The target was a four-helix bundle protein from Cytophagales, possibly a single domain of it.

Target sequence: MKLRHNFKNLMVWNKAVDMAVKVYQITSKFPNEEKFGMTSQMRRSSVSIPSNIAEGTARNSSKAFTNSLDISLGESFELETQTIIARRVGLLTQDDFESINHDIDEIQKMIIGFKSTVEQNPY

Starting nanobody (VHH), numbered sequentially along the chain: EVQLVESGGRLVRTGGSLRLSCAASGFTSNIKMYGWFRQAPGKEREVVAAIKVVSDYSWHADFVKGRFTISRDNAKNTVYLQMNSLKPEDTAVYYCAAFVRQGPGRYASYWGQGTQVTVSS

The predicted pose of the binder on its target:
């Protein structure tokens, strides 16, 4: 039996979308010279997290789904690295850094738990 | 490729303590996160605790908060689960897992074979 999810009902997807919106709002404050640098990179990484979760729900097997979740988790580590760099070079305030990283930590926890659930219900 | 070997699981009495170890070998420099999971008879596998390699940020499931602590020793590529105030409901096979970057755009999870913890009343 194929595992079917409405990804819009997934808490992890909703939190990841909200985080991506927050990244857009925060990076809108970055200087214009970052338009094709850190602004673009952080936005791309943040959008990739919920995108890979949603794509995974459409895959034909639990293995393919967990592979998509691994990609999403990996993108969350890329975003985390970008926020650390952005903080250290003064593009992010401490408050904005902490806000994004709190979201990243929660999303990583949710992806790991969700992946375990998917692996235990193979199709 | 990463190999994980758990150890330390055994029979203990209610209220006792136990420390599980998970030794990582292979391409360990690319491990991003470790986790402890457990699976009790007739139940689904569940996350117990996890720890990130770069930040050392860790979290624990609510059902073990205050009793279990995840930690790691970077020099030994080893992650630990200190288990205190053990209860019979903690009886399970405990698994170590690692989330690993295998290369550009490639990520995978690796699992150990598990170690049995049995808590007697």
């Amino acid at each position: 039996m194929k595992l079917r999810h409405n990804f819009k009902n997934l808490m992890v997807w909703n939190k990841a979308v909200d985080m991506a919106v927050k990244v857009y709002q925060i990076t809108s404050k970055f200087p214009n010279e970052e338009k094709f640098g850190m602004t673009s990179q952080m936005r791309r990484s943040s959008v990739s997290i919920p995108s890979n979760i949603a794509e995974g729900t459409a895959r034909n097997s639990s293995k393919a789904f967990t592979n998509s979740l691994d990609i999403s988790l990996g993108e969350s580590f890329e975003l985390e690295t970008q926020t650390i760099i952005a903080r250290r070079v003064g593009l992010l305030t401490q408050d904005d850094f902490e806000s994004i990283n709190h979201d990243i930590d929660e999303i990583q926890k949710m992806i790991i738990g969700f992946k375990s659930t998917v692996e235990q219900n193979p199709y | 490729e990463v190999q994980l070997v758990e150890s330390g699981g055994r029979l203990v009495r209610t209220g006792g303590s136990l420390r599980l170890s998970c030794a990582a070998s292979g391409f360990t420099s690319n491990i991003k996160m470790y986790g402890w999971f457990r699976q009790a008879p007739g139940k689904e596998r569940e996350v117990v605790a996890a720890i990130k390699v770069v930040s050392d940020y860790s979290w624990h499931a609510d059902f073990v908060k205050g009793r279990f602590t995840i930690s790691r020793d970077n020099a030994k590529n080893t992650v630990y689960l200190q288990m205190n105030s053990l209860k019979p409901e903690d009886t399970a096979v405990y698994y170590c897992a690692a989330f690993v970057r295998q290369g550009p755009g490639r990520y995978a999870s690796y699992w150990g074979q598990g170690t049995q913890v049995t808590v007697s009343s």

All structures and binding outcomes described here were predicted by computer, and none was measured.

## Variant 1: K52H and S109Y

In the starting nanobody, K52 in CDR2 formed salt bridges with target E80 and D105, hydrogen bonded to Q108 and lay against F77. Binder S109, in CDR3, hydrogen bonded to target D70 and K115. With K52H and S109Y together, predicted affinity was far lower, and the starting design remained the current lead.

The variant could not be placed reliably on the target. A shorter, mostly neutral histidine would probably lose the salt bridges, and tyrosine might crowd the serine's site, but the two effects could not be separated.

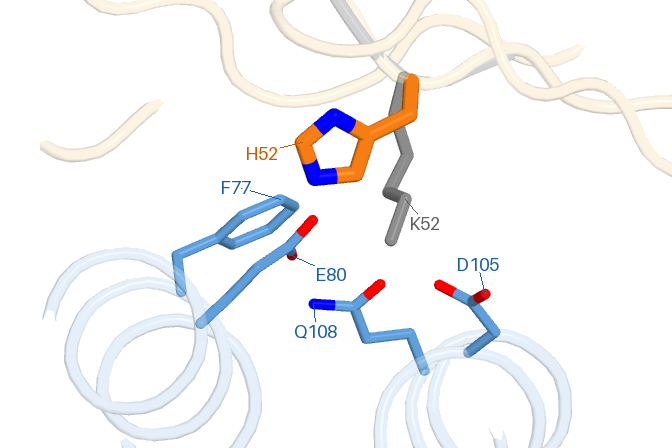
K52H overlaid on the earlier design's pose, with the old side chain gray, the new one orange, and target F77, E80, D105 and Q108 blue. Here and below, any dashes link polar atoms that lie close in one sampled model; the text counts only contacts that most of the models share.

## Variant 2: K52Q

K52Q alone put a neutral amide in place of the lysine that bridged target E80 and D105. Predicted affinity fell sharply, and the mutation was dropped.

No dependable binding pose emerged. Glutamine can still donate hydrogen bonds, so the loss suggested that this acidic patch needed lysine's positive charge, its reach, or both.

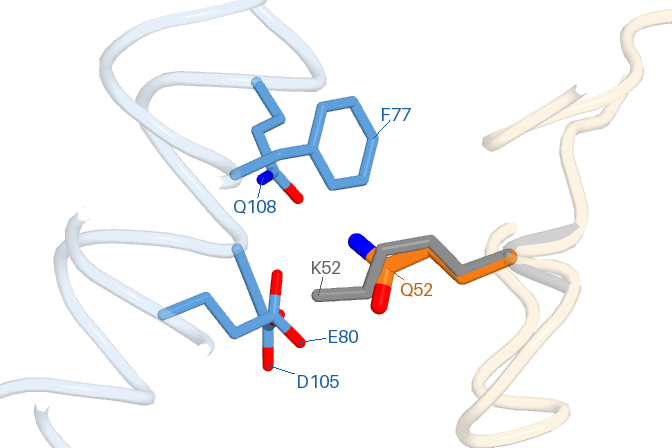
K52Q superimposed on the earlier pose, beside target F77, E80, D105 and Q108.

## Variant 3: Y57A and F99I

Y57A removed a CDR2 ring that rested on target D105. F99I replaced a CDR3 ring that covered target D70, L73, G74 and F77. The pair gave much lower predicted affinity than the starting design, and neither was kept.

The modelled complex was too uncertain to assign new contacts. Isoleucine may have covered the helix surface less well than a flat ring, and alanine offered little to target D105, so either could have been responsible.

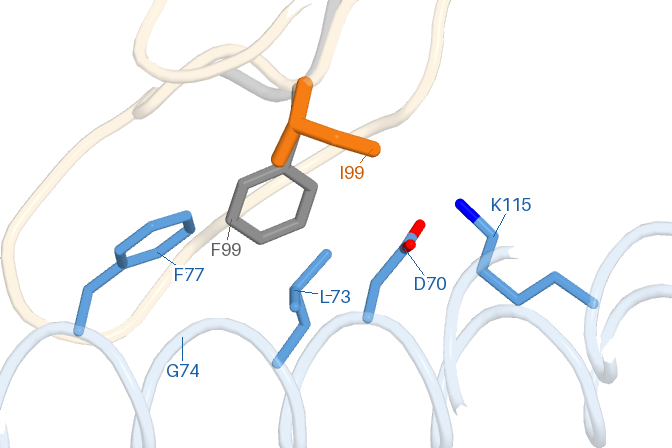
F99I with target D70, L73, G74, F77 and K115.

## Variant 4: K32R, Y57K and Y107F

This variant changed a residue in each binder loop. K32 in CDR1 had leaned on target F77, Y57 in CDR2 on target D105, and Y107 in CDR3 on target D70 and G74. Predicted affinity was higher with K32R, Y57K and Y107F, and all three were carried into the current lead.

R32 stayed against target F77, while K57 formed a salt bridge with target D105. F107 kept the tyrosine's contacts and also reached target L73 and F77. Both the new charge pair and the broader hydrophobic packing plausibly helped, although no mutation was tested alone.

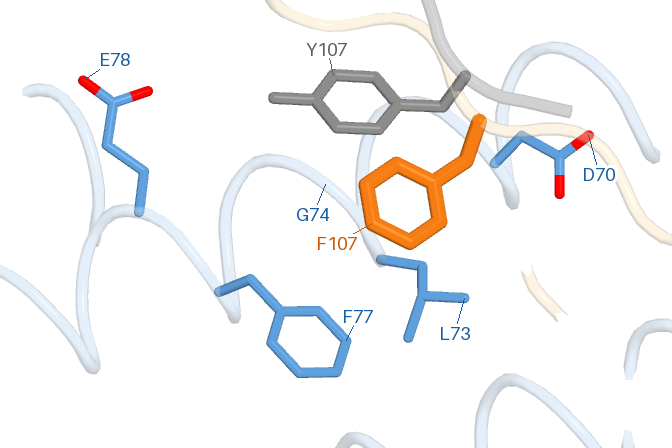
Y107F among target D70, L73, G74, F77 and E78.

## Variant 5: W59K, F99P and A108G

In the current lead, W59 in CDR2 lay against target Q108 and K109. In CDR3, F99 now contacted target L73 and I112, and A108 grazed target D70 and K115. Combining W59K, F99P and A108G lowered predicted affinity greatly, so the lead was unchanged.

There was no trustworthy pose to inspect. Lysine at 59 may have been repelled by target K109, while proline would remove an aromatic ring and, along with a flexible glycine, could have reshaped CDR3.

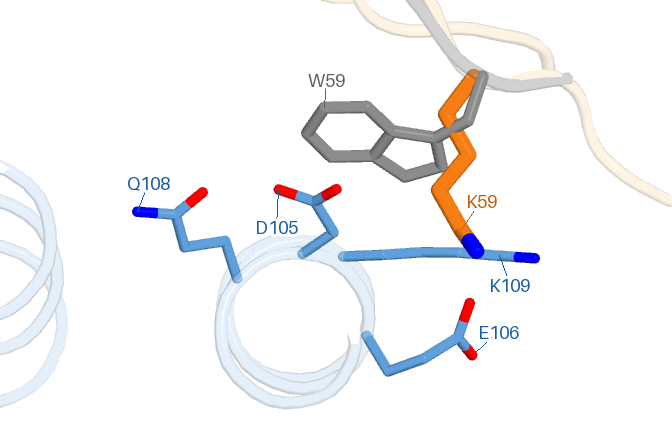
W59K laid over the earlier pose, near target D105, E106, Q108 and K109.

## Variant 6: R32T, M33L and K52H

R32T and M33L altered CDR1 neighbours that both touched target F77, with the methionine also reaching target I112. K52H replaced the lysine bonded to target E80, D105 and Q108. Predicted affinity came out far below that of the current lead, and the variant was discarded.

Its position on the target was unresolved. Given the K52Q result, losing the lysine was a likely cause, which left the effect of the CDR1 mutations unknown.

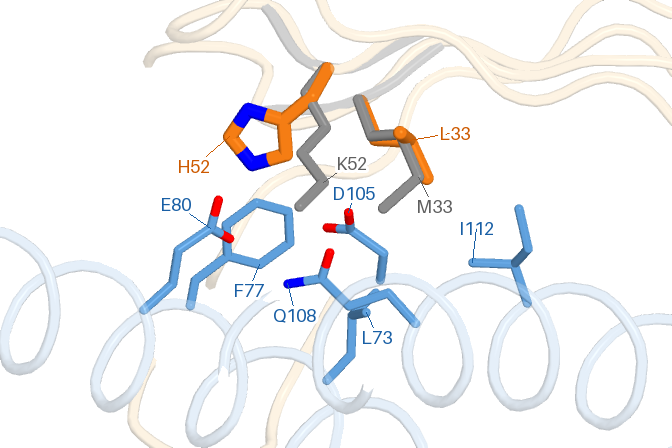
K52H and M33L overlaid on the earlier pose, with target L73, F77, E80, D105, Q108 and I112.

## Variant 7: R32S, K52R and F99Q

K52R offered a different positive side chain to target E80 and D105. Alongside it, R32S shortened the residue on target F77, and F99Q put a polar group where a ring had met target L73 and I112. The result was a steep drop in predicted affinity, and the current lead stood.

No convincing complex was modelled. Arginine's broader tip may have fitted the lysine's site poorly, but lost packing at binder positions 32 and 99 could equally have explained the drop.

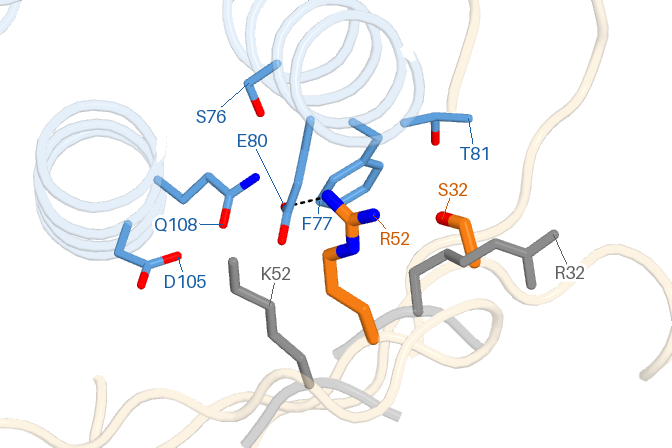
K52R and R32S with target S76, F77, E80, T81, D105 and Q108.

## Variant 8: P104R

P104 in CDR3 had no consistent contact with the target. P104R left predicted affinity about the same and was not carried forward.

The arginine formed a salt bridge with target E78 but also came close to target R44. Attraction and repulsion may have cancelled, or the exposed bridge may simply have been worth little.

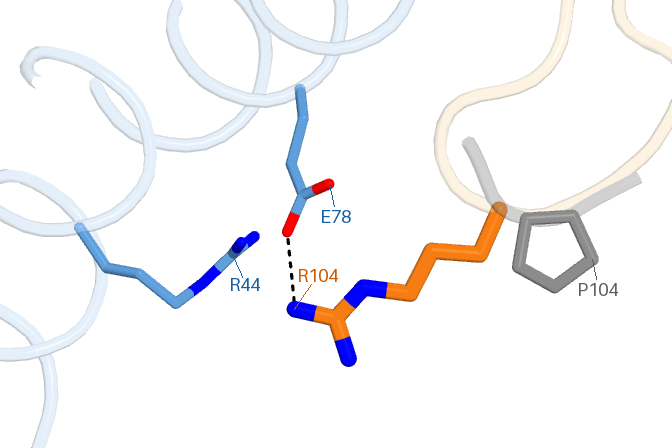
P104R beside target R44 and E78.

## Variant 9: K57R and G105R

K57R lengthened the CDR2 side chain paired with target D105, and G105R added a side chain to a CDR3 glycine that only brushed target I71. Predicted affinity rose, making this variant the current lead.

R57 preserved the salt bridge to target D105. Binder R105 lay along target E75 and formed salt bridges with E75 and E78, despite the nearby positive charge of target R44. Engaging both glutamates may have outweighed that repulsion, though a contribution from K57R could not be excluded.

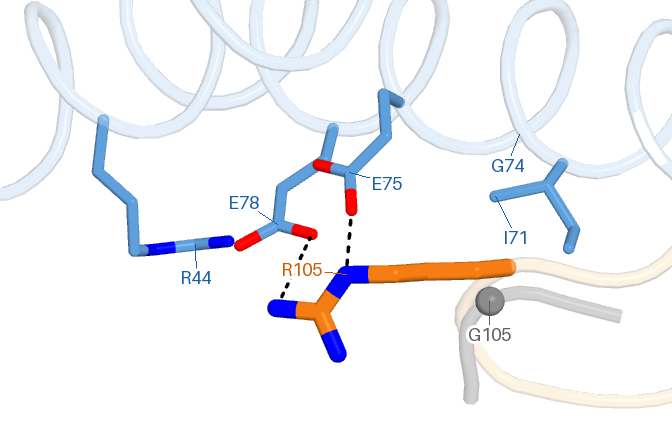
G105R with target R44, I71, G74, E75 and E78.

## Variant 10: R32N and F107W

Binder R32 rested on target F77, and binder F107 spanned target D70, L73, G74 and F77. After R32N and F107W, predicted affinity was lower than for the current lead, and neither was retained.

N32 still touched target F77. W107 lost contact with target L73, while elsewhere binder W59 gained contact with target I112. The larger ring perhaps sat less snugly on the helix, but the loss of arginine's length or charge at 32 may also have mattered.

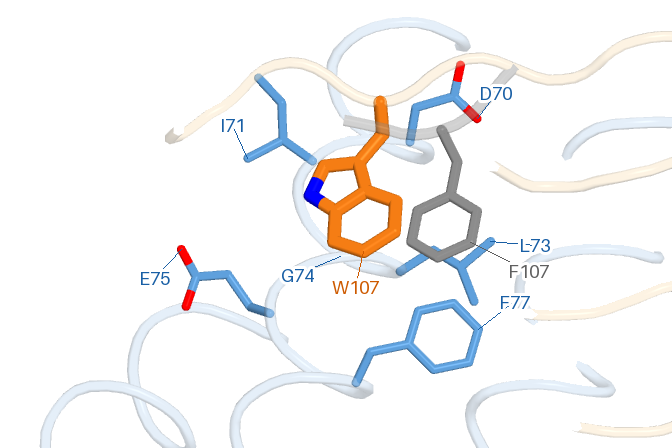
F107W against target D70, I71, L73, G74, E75 and F77.

## Variant 11: W59D

W59D exchanged the large CDR2 ring lying on target Q108 and K109 for a small acidic group. This single mutation raised predicted affinity and became part of the current lead.

D59 formed a salt bridge with target K109 and touched D105 and E106, the latter a close like charge. In the binder framework, F37 gained contact with target G113, and V47 with target K109 and G113. Binder R45 lost a salt bridge to target E119, and K52 lost packing against target E80 while keeping that salt bridge. Pairing with target K109, perhaps helped by a closer approach of the framework, apparently outweighed these costs.

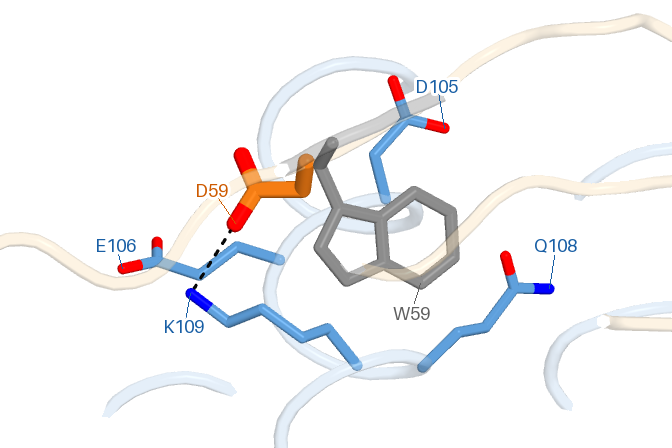
W59D next to target D105, E106, Q108 and K109.

## Variant 12: R57Y and R106T

In the current lead, R57 formed salt bridges with target E98 and D105 and lay against N101, while R106 in CDR3 hydrogen bonded to target N67. R57Y restored the starting tyrosine and was paired with R106T. Predicted affinity was much lower, and both mutations were rejected.

Y57 touched target D105 without any salt bridge, and T106 only skimmed target D70. Binder K52 also lost packing against target D105 and Q108, and D59 was no longer close to the charge of target E106. Removing a positive charge from this acidic patch seemed the likeliest cause.

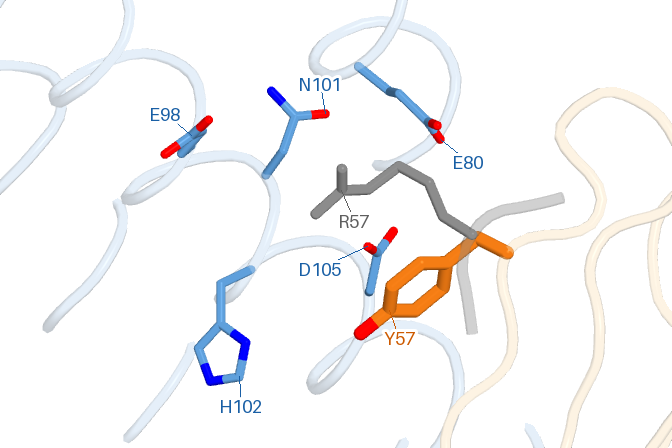
R57Y with target E80, E98, N101, H102 and D105.

## Variant 13: M33I and R106T

M33I put a branched side chain where methionine had met target F77, Q108 and I112. R106T replaced the binder's hydrogen bond partner for target N67. Predicted affinity hardly moved, so the current lead was kept.

I33 held on to target F77 and I112 but not Q108, and T106 made only glancing contact with target D70. Unless the mutations offset each other, the bond to N67 was dispensable, which pointed to R57Y as the main liability in variant 12.

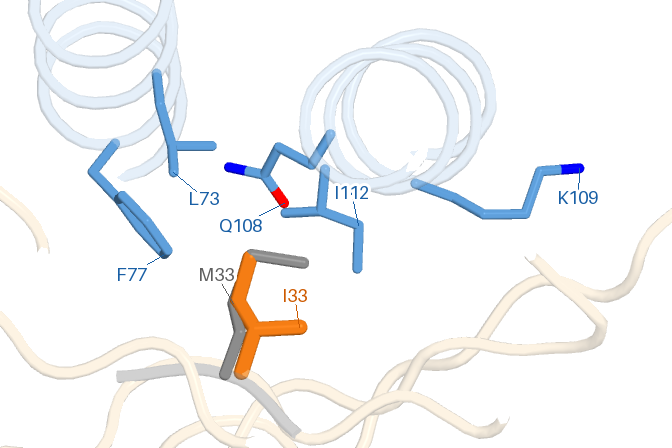
M33I among target L73, F77, Q108, K109 and I112.

## Variant 14: R106T and A108D

Here R106T, at the position bonded to target N67, came with A108D, at a CDR3 position just within reach of target K115. The variant roughly matched the current lead in predicted affinity and was not adopted.

T106 grazed target D70, and D108 remained at the fringe of target K115 without forming a salt bridge. An opposite charge in the neighbourhood apparently added little without the geometry to pair.

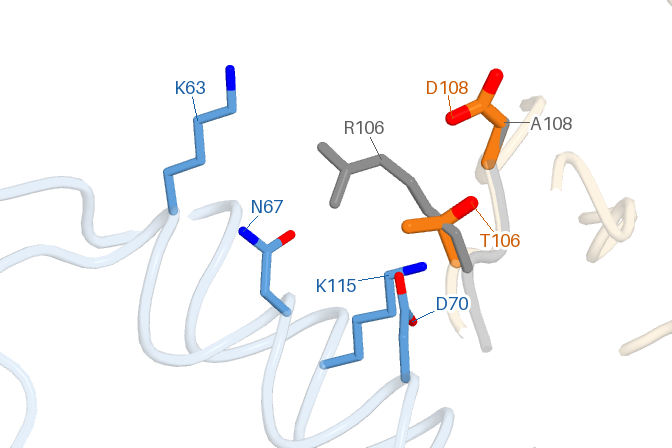
R106T and A108D near target K63, N67, D70 and K115.

## Variant 15: M33L and R106K

M33L changed the hydrophobic residue on target F77, Q108 and I112, and R106K changed the basic residue bonded to target N67. There was no appreciable change in predicted affinity, and the current lead stayed in place.

L33 kept target F77 and traded Q108 and I112 for L73. K106 lost the hydrogen bond and scarcely reached target D70. Binder position 33 seemed to accept several similarly sized hydrophobic side chains.

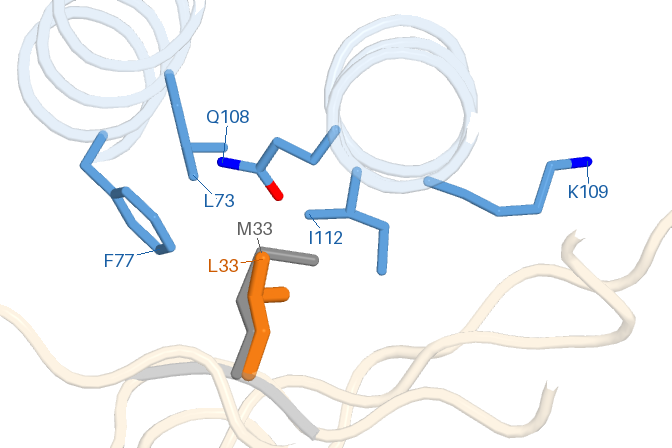
M33L with target L73, F77, Q108, K109 and I112.

## Variant 16: K52N, R101Y and S109K

K52N replaced the lysine held among target F77, E80, D105 and Q108. In CDR3, R101Y changed a residue in faint contact with target G74 and F77, and S109K changed one hydrogen bonded to target K115 and E119. Together they left predicted affinity far lower, and none was kept.

The binding mode could not be defined. Loss of K52 was again the leading suspect, although lysine at binder position 109 might also have repelled target K115.

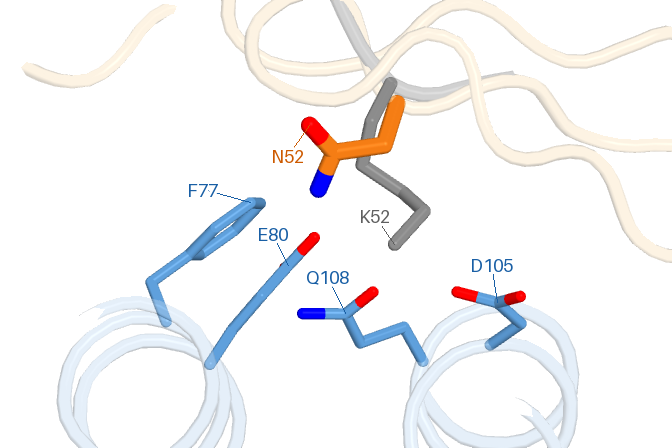
K52N superimposed on the earlier pose, with target F77, E80, D105 and Q108.

## The final design

Variant 11 was the best overall, with far higher predicted affinity than the start and a confidently modelled interface. It carried K32R, Y57R (by way of lysine), W59D, G105R and Y107F.

Final sequence: EVQLVESGGRLVRTGGSLRLSCAASGFTSNIRMYGWFRQAPGKEREVVAAIKVVSDRSDHADFVKGRFTISRDNAKNTVYLQMNSLKPEDTAVYYCAAFVRQGPRRFASYWGQGTQVTVSS

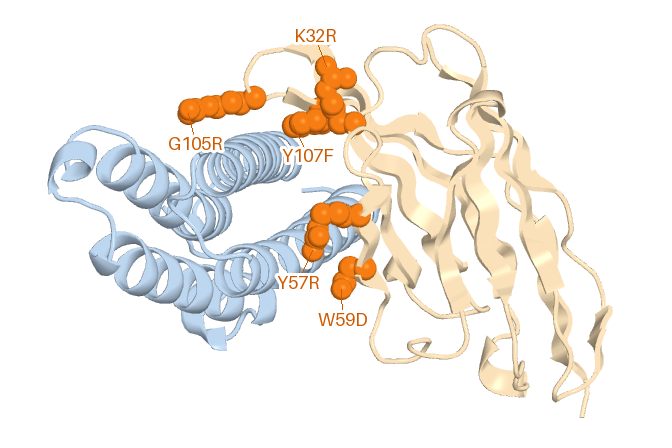
The whole final complex, with the target pale blue, the binder pale orange, and side chains that differ from the start as orange spheres.

## What the target wanted from a binder

The predictions favored a CDR2 matched to the target's charges: lysine at 52 for target E80 and D105, arginine at 57 for target E98 and D105, and aspartate at 59 for target K109. In CDR3, arginine at 105 appeared to suit target E75 and E78.

Around target L73, F77 and I112, they favored hydrophobic cover from binder F99, F107 and a methionine, isoleucine or leucine at 33, with R32 alongside. Binder S109 supplied hydrogen bonds to target K115 and E119, and the unmutated framework residues F37, Q39, R45, V47 and W111 lined the target's last helix. Binder positions 104, 106 and 108 tolerated some change without predicted gain.

The clearest thing to avoid was replacing K52, since every variant that did so had far lower predicted affinity. Removing the charge at 57, replacing F99 or S109, shortening R32 and enlarging F107 to tryptophan were also disfavored, though each was seen only alongside other mutations.